# Reading a minibinder's interface with a HicA family toxin

The starting design is a 94-residue minibinder aimed at a type II toxin-antitoxin system HicA family toxin from Caudoviricetes.

Target sequence: MTVARRQESDVVGAVLEAAGLEYSVHVGRKHVKVKWELGGRKFSYSCAKTPSDWRALENCRCSVRRILRAEGVSV

Starting design: SKEELEEFKRIMERLERMKRLVQKDLEKYKDEFKELLKEAEKLLPGESFMTSSFDKMMAQGMSREEALNLINNTYNVAIDEIEDEMDKLEKKLQ

Predicted structure:
Amino acid sequence: MTVARRQESDVVGAVLEAAGLEYSVHVGRKHVKVKWELGGRKFSYSCAKTPSDWRALENCRCSVRRILRAEGVSV
Amino acid sequence: SKEELEEFKRIMERLERMKRLVQKDLEKYKDEFKELLKEAEKLLPGESFMTSSFDKMMAQGMSREEALNLINNTYNVAIDEIEDEMDKLEKKLQ
């Protein structure tokens, strides 16, 4: 288990992994973007570059799960 | 080209403004925020900013706070992608 589990991109990645989806992580100037594809459509989610508090991490988890559910993925 | 760069500047300004407006009154701007994202998609081939998914997510019982957070995140993605393209264009013009 890594010490870095507090980063938003780690949480988003974990949700995608649990759903069986491949994804890529793109580090930009201001944000880290997590990108995946589903049903021929490309998705991106913007994450903070630095570790976030538990509320921000939970928001990321909930948001990504909602996106996946809207696209028909059971999560 | 200079014309493409100006087009990106204009849509980025519109995205920033709409981001603020929708946070103040989601119901008033519920259609406009989606239409602006569709315009951004036209400038960024291959990118999807979840325009078709928002209606589905709202129908699934997303709270107002959750909707506003997701819209804000989506707008940040669009703005970041536009900034990336503007940086590429500026390098080519040098």

The binder's third helix and flanking loops rest against the target helix bearing Arg66, Ile67 and Ala70. Its fourth helix crosses the target strand at Ser44, Tyr45 and Ser46, then presents acidic side chains to target Arg29, Lys30, Lys33 and Lys35.

All structures and binding effects here are computed, not measured. Each candidate makes replacements in the reference, the best binder so far, and is compared with it.

## Along the target's helix and strand edge

Binder Met50 rests on target Phe43 and Ile67, Gln60 grazes target Arg66, and Leu70 lies against target Ile67. Does a candidate with M50T, Q60E and L70I outperform the reference? No, they are predicted to perform alike, and the starting design stays. Thr50 only brushes methionine's partners, Glu60 still grazes Arg66, and Ile70 shifts to target Ser63. Gains and losses could be cancelling.

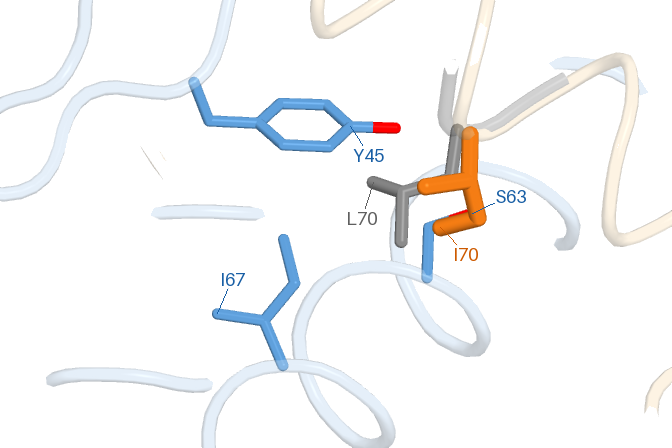
L70I near target Tyr45, Ser63 and Ile67, with the old side chain gray, the new one orange and target residues blue. Only one of the repeated predictions is pictured each time, with dashes for its possible hydrogen bonds; the description keeps to bonds found in a majority of the models.

Which way does binding move with Q60E alone, at the glutamine skimming target Arg66? Upward: predicted binding improves, and this becomes the reference. Glu60 forms salt bridges with target Arg66 and Arg69, although binder Glu83 loses its bridge to target Lys30. A negative charge probably suits the paired arginines better than a neutral amide.

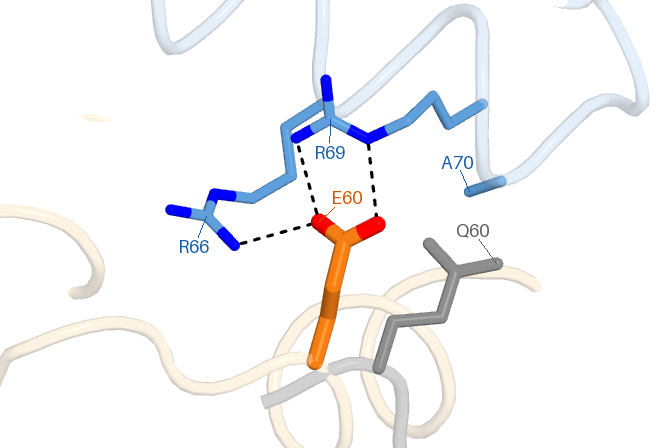
Q60E beside target Arg66, Arg69 and Ala70.

Binder Glu47 leans on target Lys42, Asn69 just reaches target Asn59, and Asn72 has no lasting contact. What is the impact of E47Q, N69F and N72T? Predicted binding strength increases, and all three carry forward. Gln47 adds a hydrogen bond to the Lys42 backbone, Phe69 covers target Asn59, Cys60 and Ser63, and Thr72 remains unengaged. Either new interaction could help, but this candidate cannot separate them.

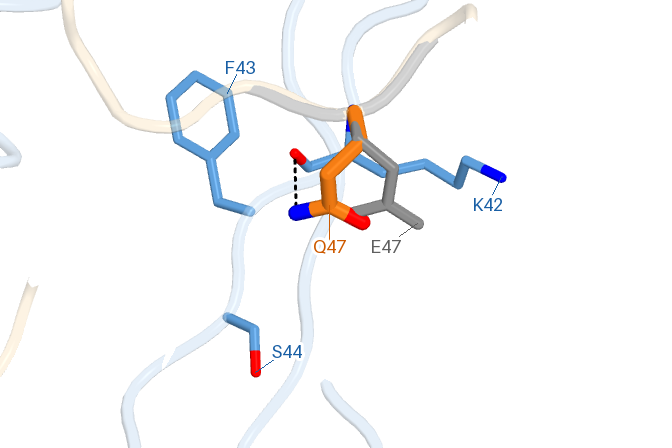
E47Q beside target Lys42, Phe43 and Ser44.

Binder Gln47 now touches target Lys42 and bonds to its backbone. Does Q47L outperform the reference? No, it is predicted to underperform. Leu47 makes no stable contact, and binder Gly46 and Ser48 lose their backbone hydrogen bonds with Lys42. The glutamine may help hold this loop against the strand.

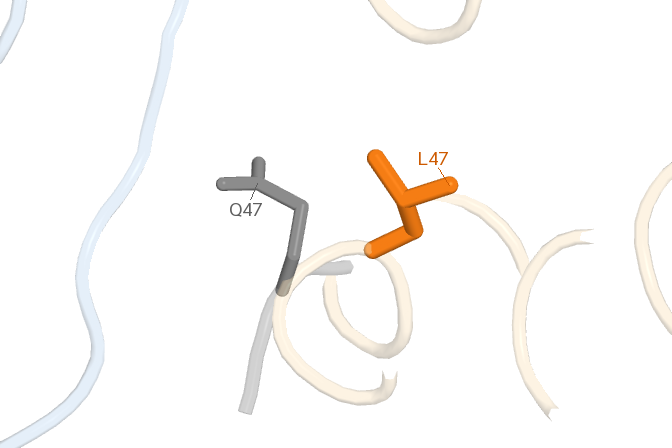
Q47L, with the old binder laid onto the new pose and no target residue close enough to draw.

Binder Phe69 covers target Asn59, Cys60 and Ser63. In which direction does F69W shift binding? Upward: modelled binding improves, giving a new reference. Trp69 contacts target Ala56, Asn59 and Cys60 and hydrogen-bonds to target Tyr45. The indole probably helps by pairing a broad surface with an NH donor that phenylalanine lacks.

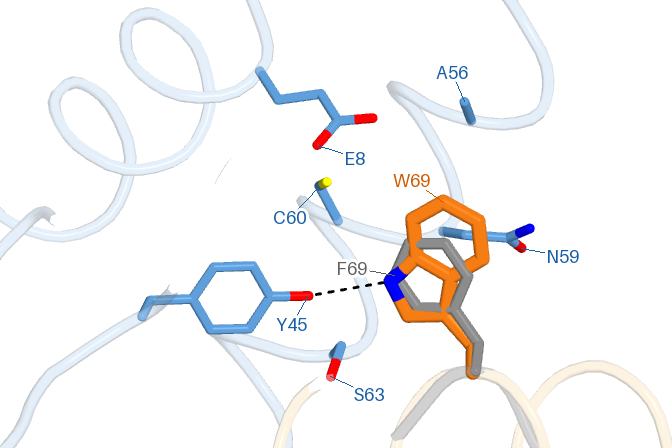
F69W among target Glu8, Tyr45, Ala56, Asn59, Cys60 and Ser63.

Binder Gln47 bonds to the target's Lys42 backbone, Glu60 pairs with target Arg66 and Arg69, and Glu65 bridges to target Arg55 and hydrogen-bonds to Asn59. How do Q47M, E60F and E65Q affect binding strength? It is predicted to decrease. Met47 touches Lys42 without the hydrogen bond, while Phe60 and Gln65 lose steady contact. The missing polar interactions plausibly explain this, though their shares are unknown.

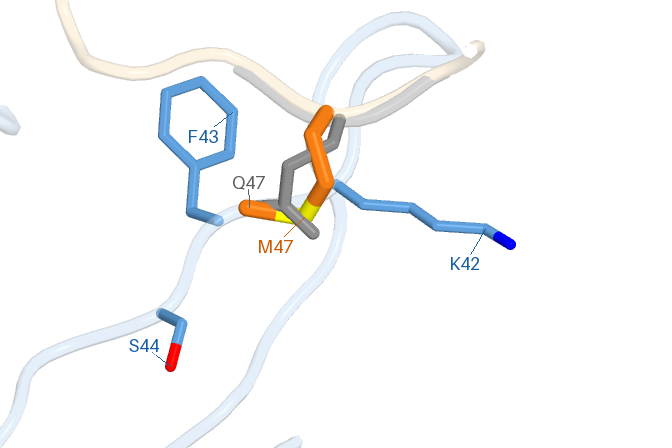
Q47M beside target Lys42, Phe43 and Ser44.

Binder Gly61, in a loop, only brushes target Arg66. Does G61T outperform the reference? No, their computed binding is alike, so glycine stays. Thr61 is just as distant, suggesting that its side chain has little to engage.

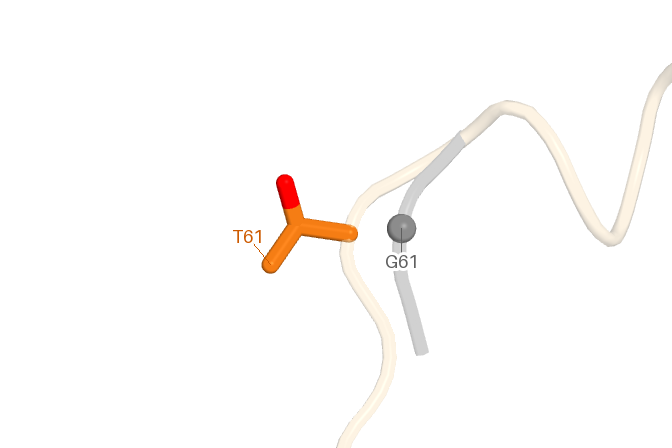
G61T, with no target residue near enough to draw.

Binder Gly46 shares a backbone hydrogen bond with target Lys42, Glu65 holds target Arg55 and Asn59, and Leu70 meets target Ile67. Where do G46K, E65G and L70R take binding? Sharply downward, in the prediction. No reliable pose emerges, so new contacts cannot be read. Adding positive charges and removing an acid may suit this basic surface poorly, but no single replacement can be blamed.

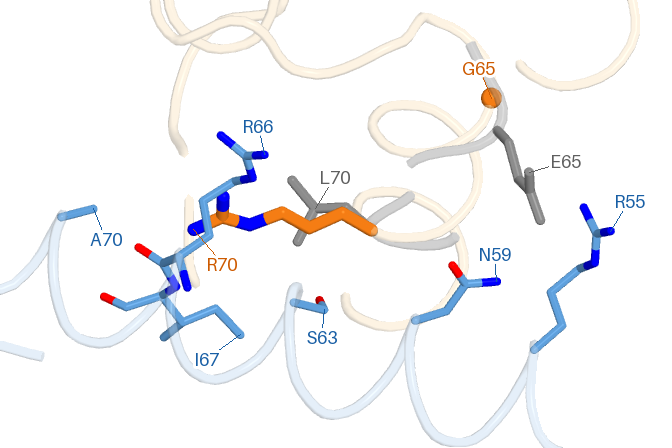
L70R and E65G, laid onto the earlier design's pose, near target Arg55, Asn59, Arg66 and Ile67.

Binder Met62 lies against target Arg66. What does M62L do to binding strength? It is predicted to be essentially unaffected, and methionine is retained. Leu62 keeps the contact, so either nonpolar side chain seems adequate here.

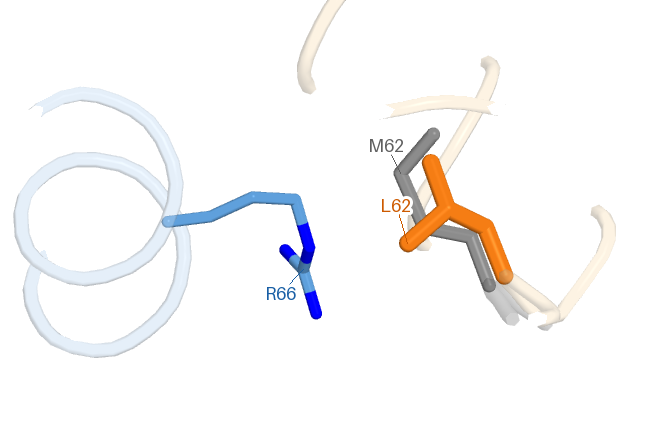
M62L beside target Arg66.

## Around the target's strands and basic loop

Binder Asp80 hydrogen-bonds to target His31 and Ser46 and nestles against His31 and Lys33. Does D80Y outperform the reference? No, it underperforms in the model. Tyr80 touches His31 and Ser46 but bonds to neither, and binder Glu83 loses its salt bridge to target Lys30, which the reference had regained. A compact carboxylate apparently fits this polar spot better than a ring.

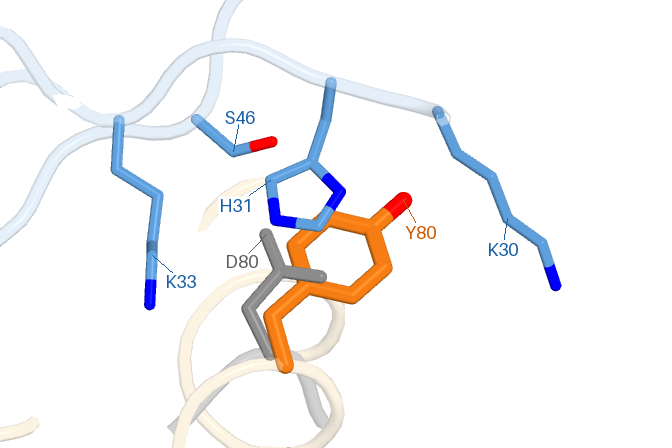
D80Y among target Lys30, His31, Lys33 and Ser46.

Binder Gln47 sits against target Lys42, bonded to its backbone. Which way does Q47E move binding? Downward: predicted binding deteriorates. Glu47 keeps the contact but loses the bond. Glutamine can donate a hydrogen bond, which glutamate, leucine and methionine side chains cannot, and that likely matters more than a charge opposite to the lysine's.

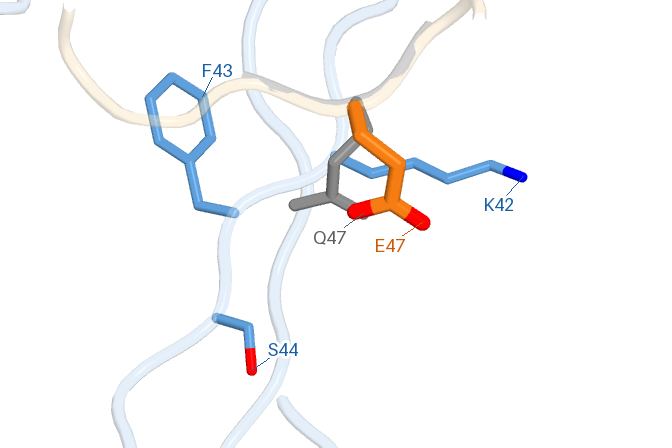
Q47E beside target Lys42, Phe43 and Ser44.

Binder Glu83 forms a salt bridge with target Lys30. What is the impact of E83D? Computed binding strength decreases. The shorter Asp83 pairs with target Arg29 instead, and binder Glu65 loses its hydrogen bond to target Asn59. Reach may matter, but the contacts are not a full explanation, since Q60E improved the prediction while losing the same bridge.

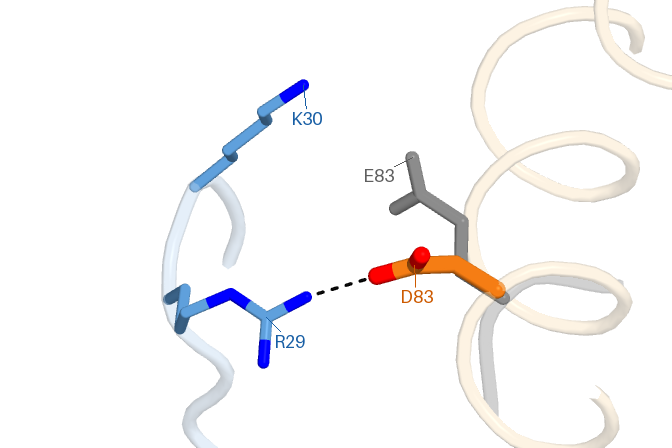
E83D near target Arg29 and Lys30.

Binder Glu81 pairs with target Lys35. Does E81D outperform the reference? No, it is predicted to underperform by a wide margin. Asp81 switches to target Lys33, while binder Gln47 lets go of target Lys42 and Glu65 loses its bond to target Asn59. The charge is unchanged, so glutamate's extra length probably helps keep the binder seated.

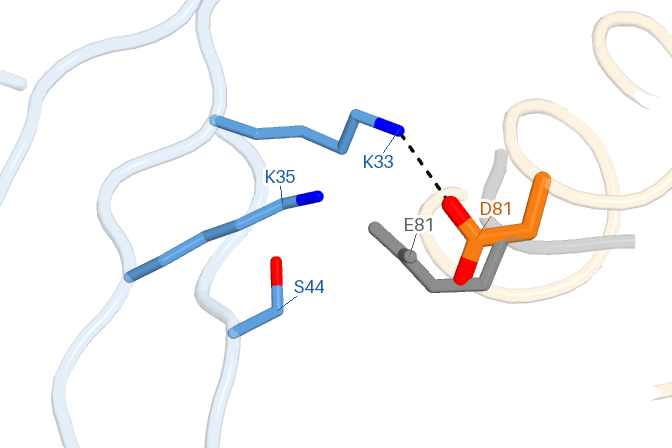
E81D near target Lys33, Lys35 and Ser44.

## Across the binder's third and fourth helices

Binder Gly61 makes only glancing contact with target Arg66. In which direction does G61H shift binding? No clear change is predicted, and the reference stands. His61 hydrogen-bonds to Arg66 through its backbone. As with threonine, the added side chain seems to offer little.

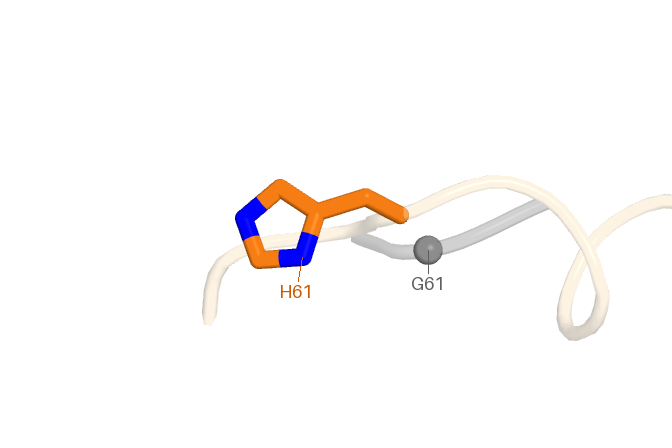
G61H, with no target residue within drawing range.

Binder Glu66 bridges to target Arg66, Leu70 touches target Ile67, and Val77 sits on target Ser44, Tyr45 and Ser46. How do E66F, L70K and V77I affect binding strength? It is predicted to fall steeply, and the complex cannot be modelled with confidence. Removing a salt bridge, putting charge against isoleucine and crowding the strand are all possible causes, none tested alone.

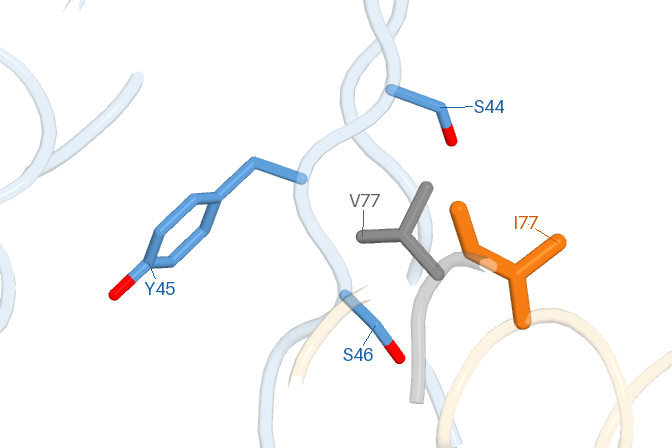
V77I beside target Ser44, Tyr45 and Ser46.

Binder Trp69 bonds to target Tyr45 and covers target Ala56, Asn59 and Cys60. Does W69N outperform the reference? No, its predicted binding is far weaker. Asn69 touches only Asn59. With phenylalanine also trailing tryptophan, this site appears to reward a large ring that can donate a hydrogen bond.

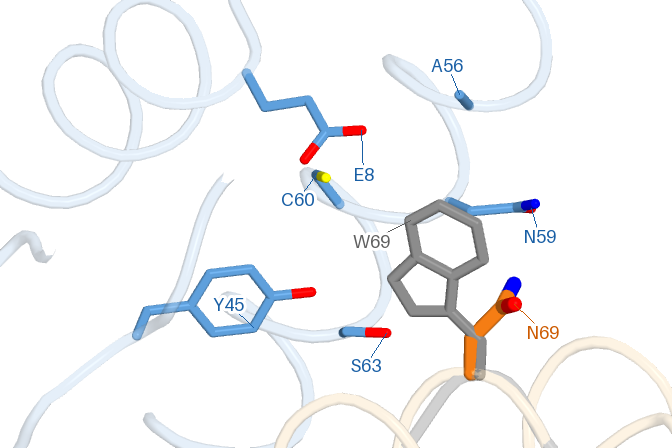
W69N among target Glu8, Tyr45, Ala56, Asn59, Cys60 and Ser63.

Binder Ser53 hydrogen-bonds to target Glu71 and the Ala70 backbone, Glu60 pairs with target Arg66 and Arg69, and Leu70 rests on target Ile67. Where do S53E, E60R and L70V take binding? Downward: predicted binding deteriorates greatly. Glu53 gains a salt bridge to target Arg41 but loses serine's bonds, Arg60 scarcely reaches Arg69, and Val70 only grazes target Ser63. Like charges meeting and lost nonpolar contact may both contribute.

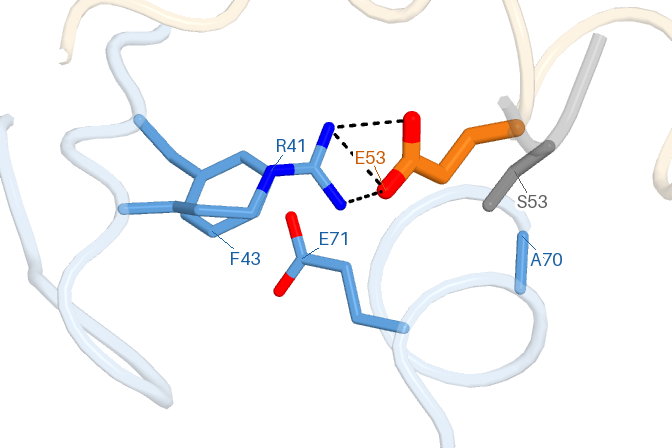
S53E near target Arg41, Phe43, Ala70 and Glu71.

## The whole interface

The best design is the F69W candidate, which differs from the start by E47Q, Q60E, N69W and N72T. It is predicted to bind far better than the start, with a confidently modelled interface.

Final design: SKEELEEFKRIMERLERMKRLVQKDLEKYKDEFKELLKEAEKLLPGQSFMTSSFDKMMAEGMSREEALWLITNTYNVAIDEIEDEMDKLEKKLQ

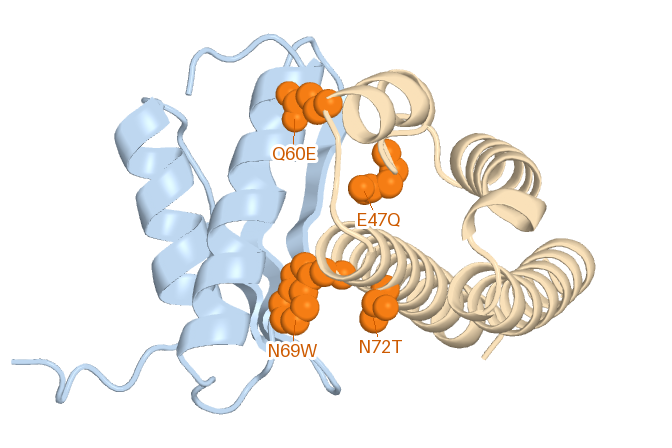
The final complex, with the target pale blue, the binder pale orange and side chains that differ from the start as orange spheres.

The predictions favor tryptophan at binder position 69, between the target's Tyr45 and its helix, and glutamine at 47, bonded to the target's Lys42 backbone. They also favor well-placed acids: Glu60 for target Arg66 and Arg69, Glu81 for target Lys35, Glu83 for target Lys30, and Asp80 for target His31 and Ser46.

Binder Met50, Met57 and Leu70 cover target Ile67, Val77 lies on the strand, and Ser53, Glu65 and Glu66 add polar contacts, though none was changed alone. Position 61 tolerates threonine or histidine, and 62 accepts leucine.

The predictions argue against shortening the acids at 81 and 83, putting tyrosine at 80, shrinking 69 or removing the donor at 47. Less certainly, since the evidence comes from combined replacements, they disfavor positive charge at 60 or 70.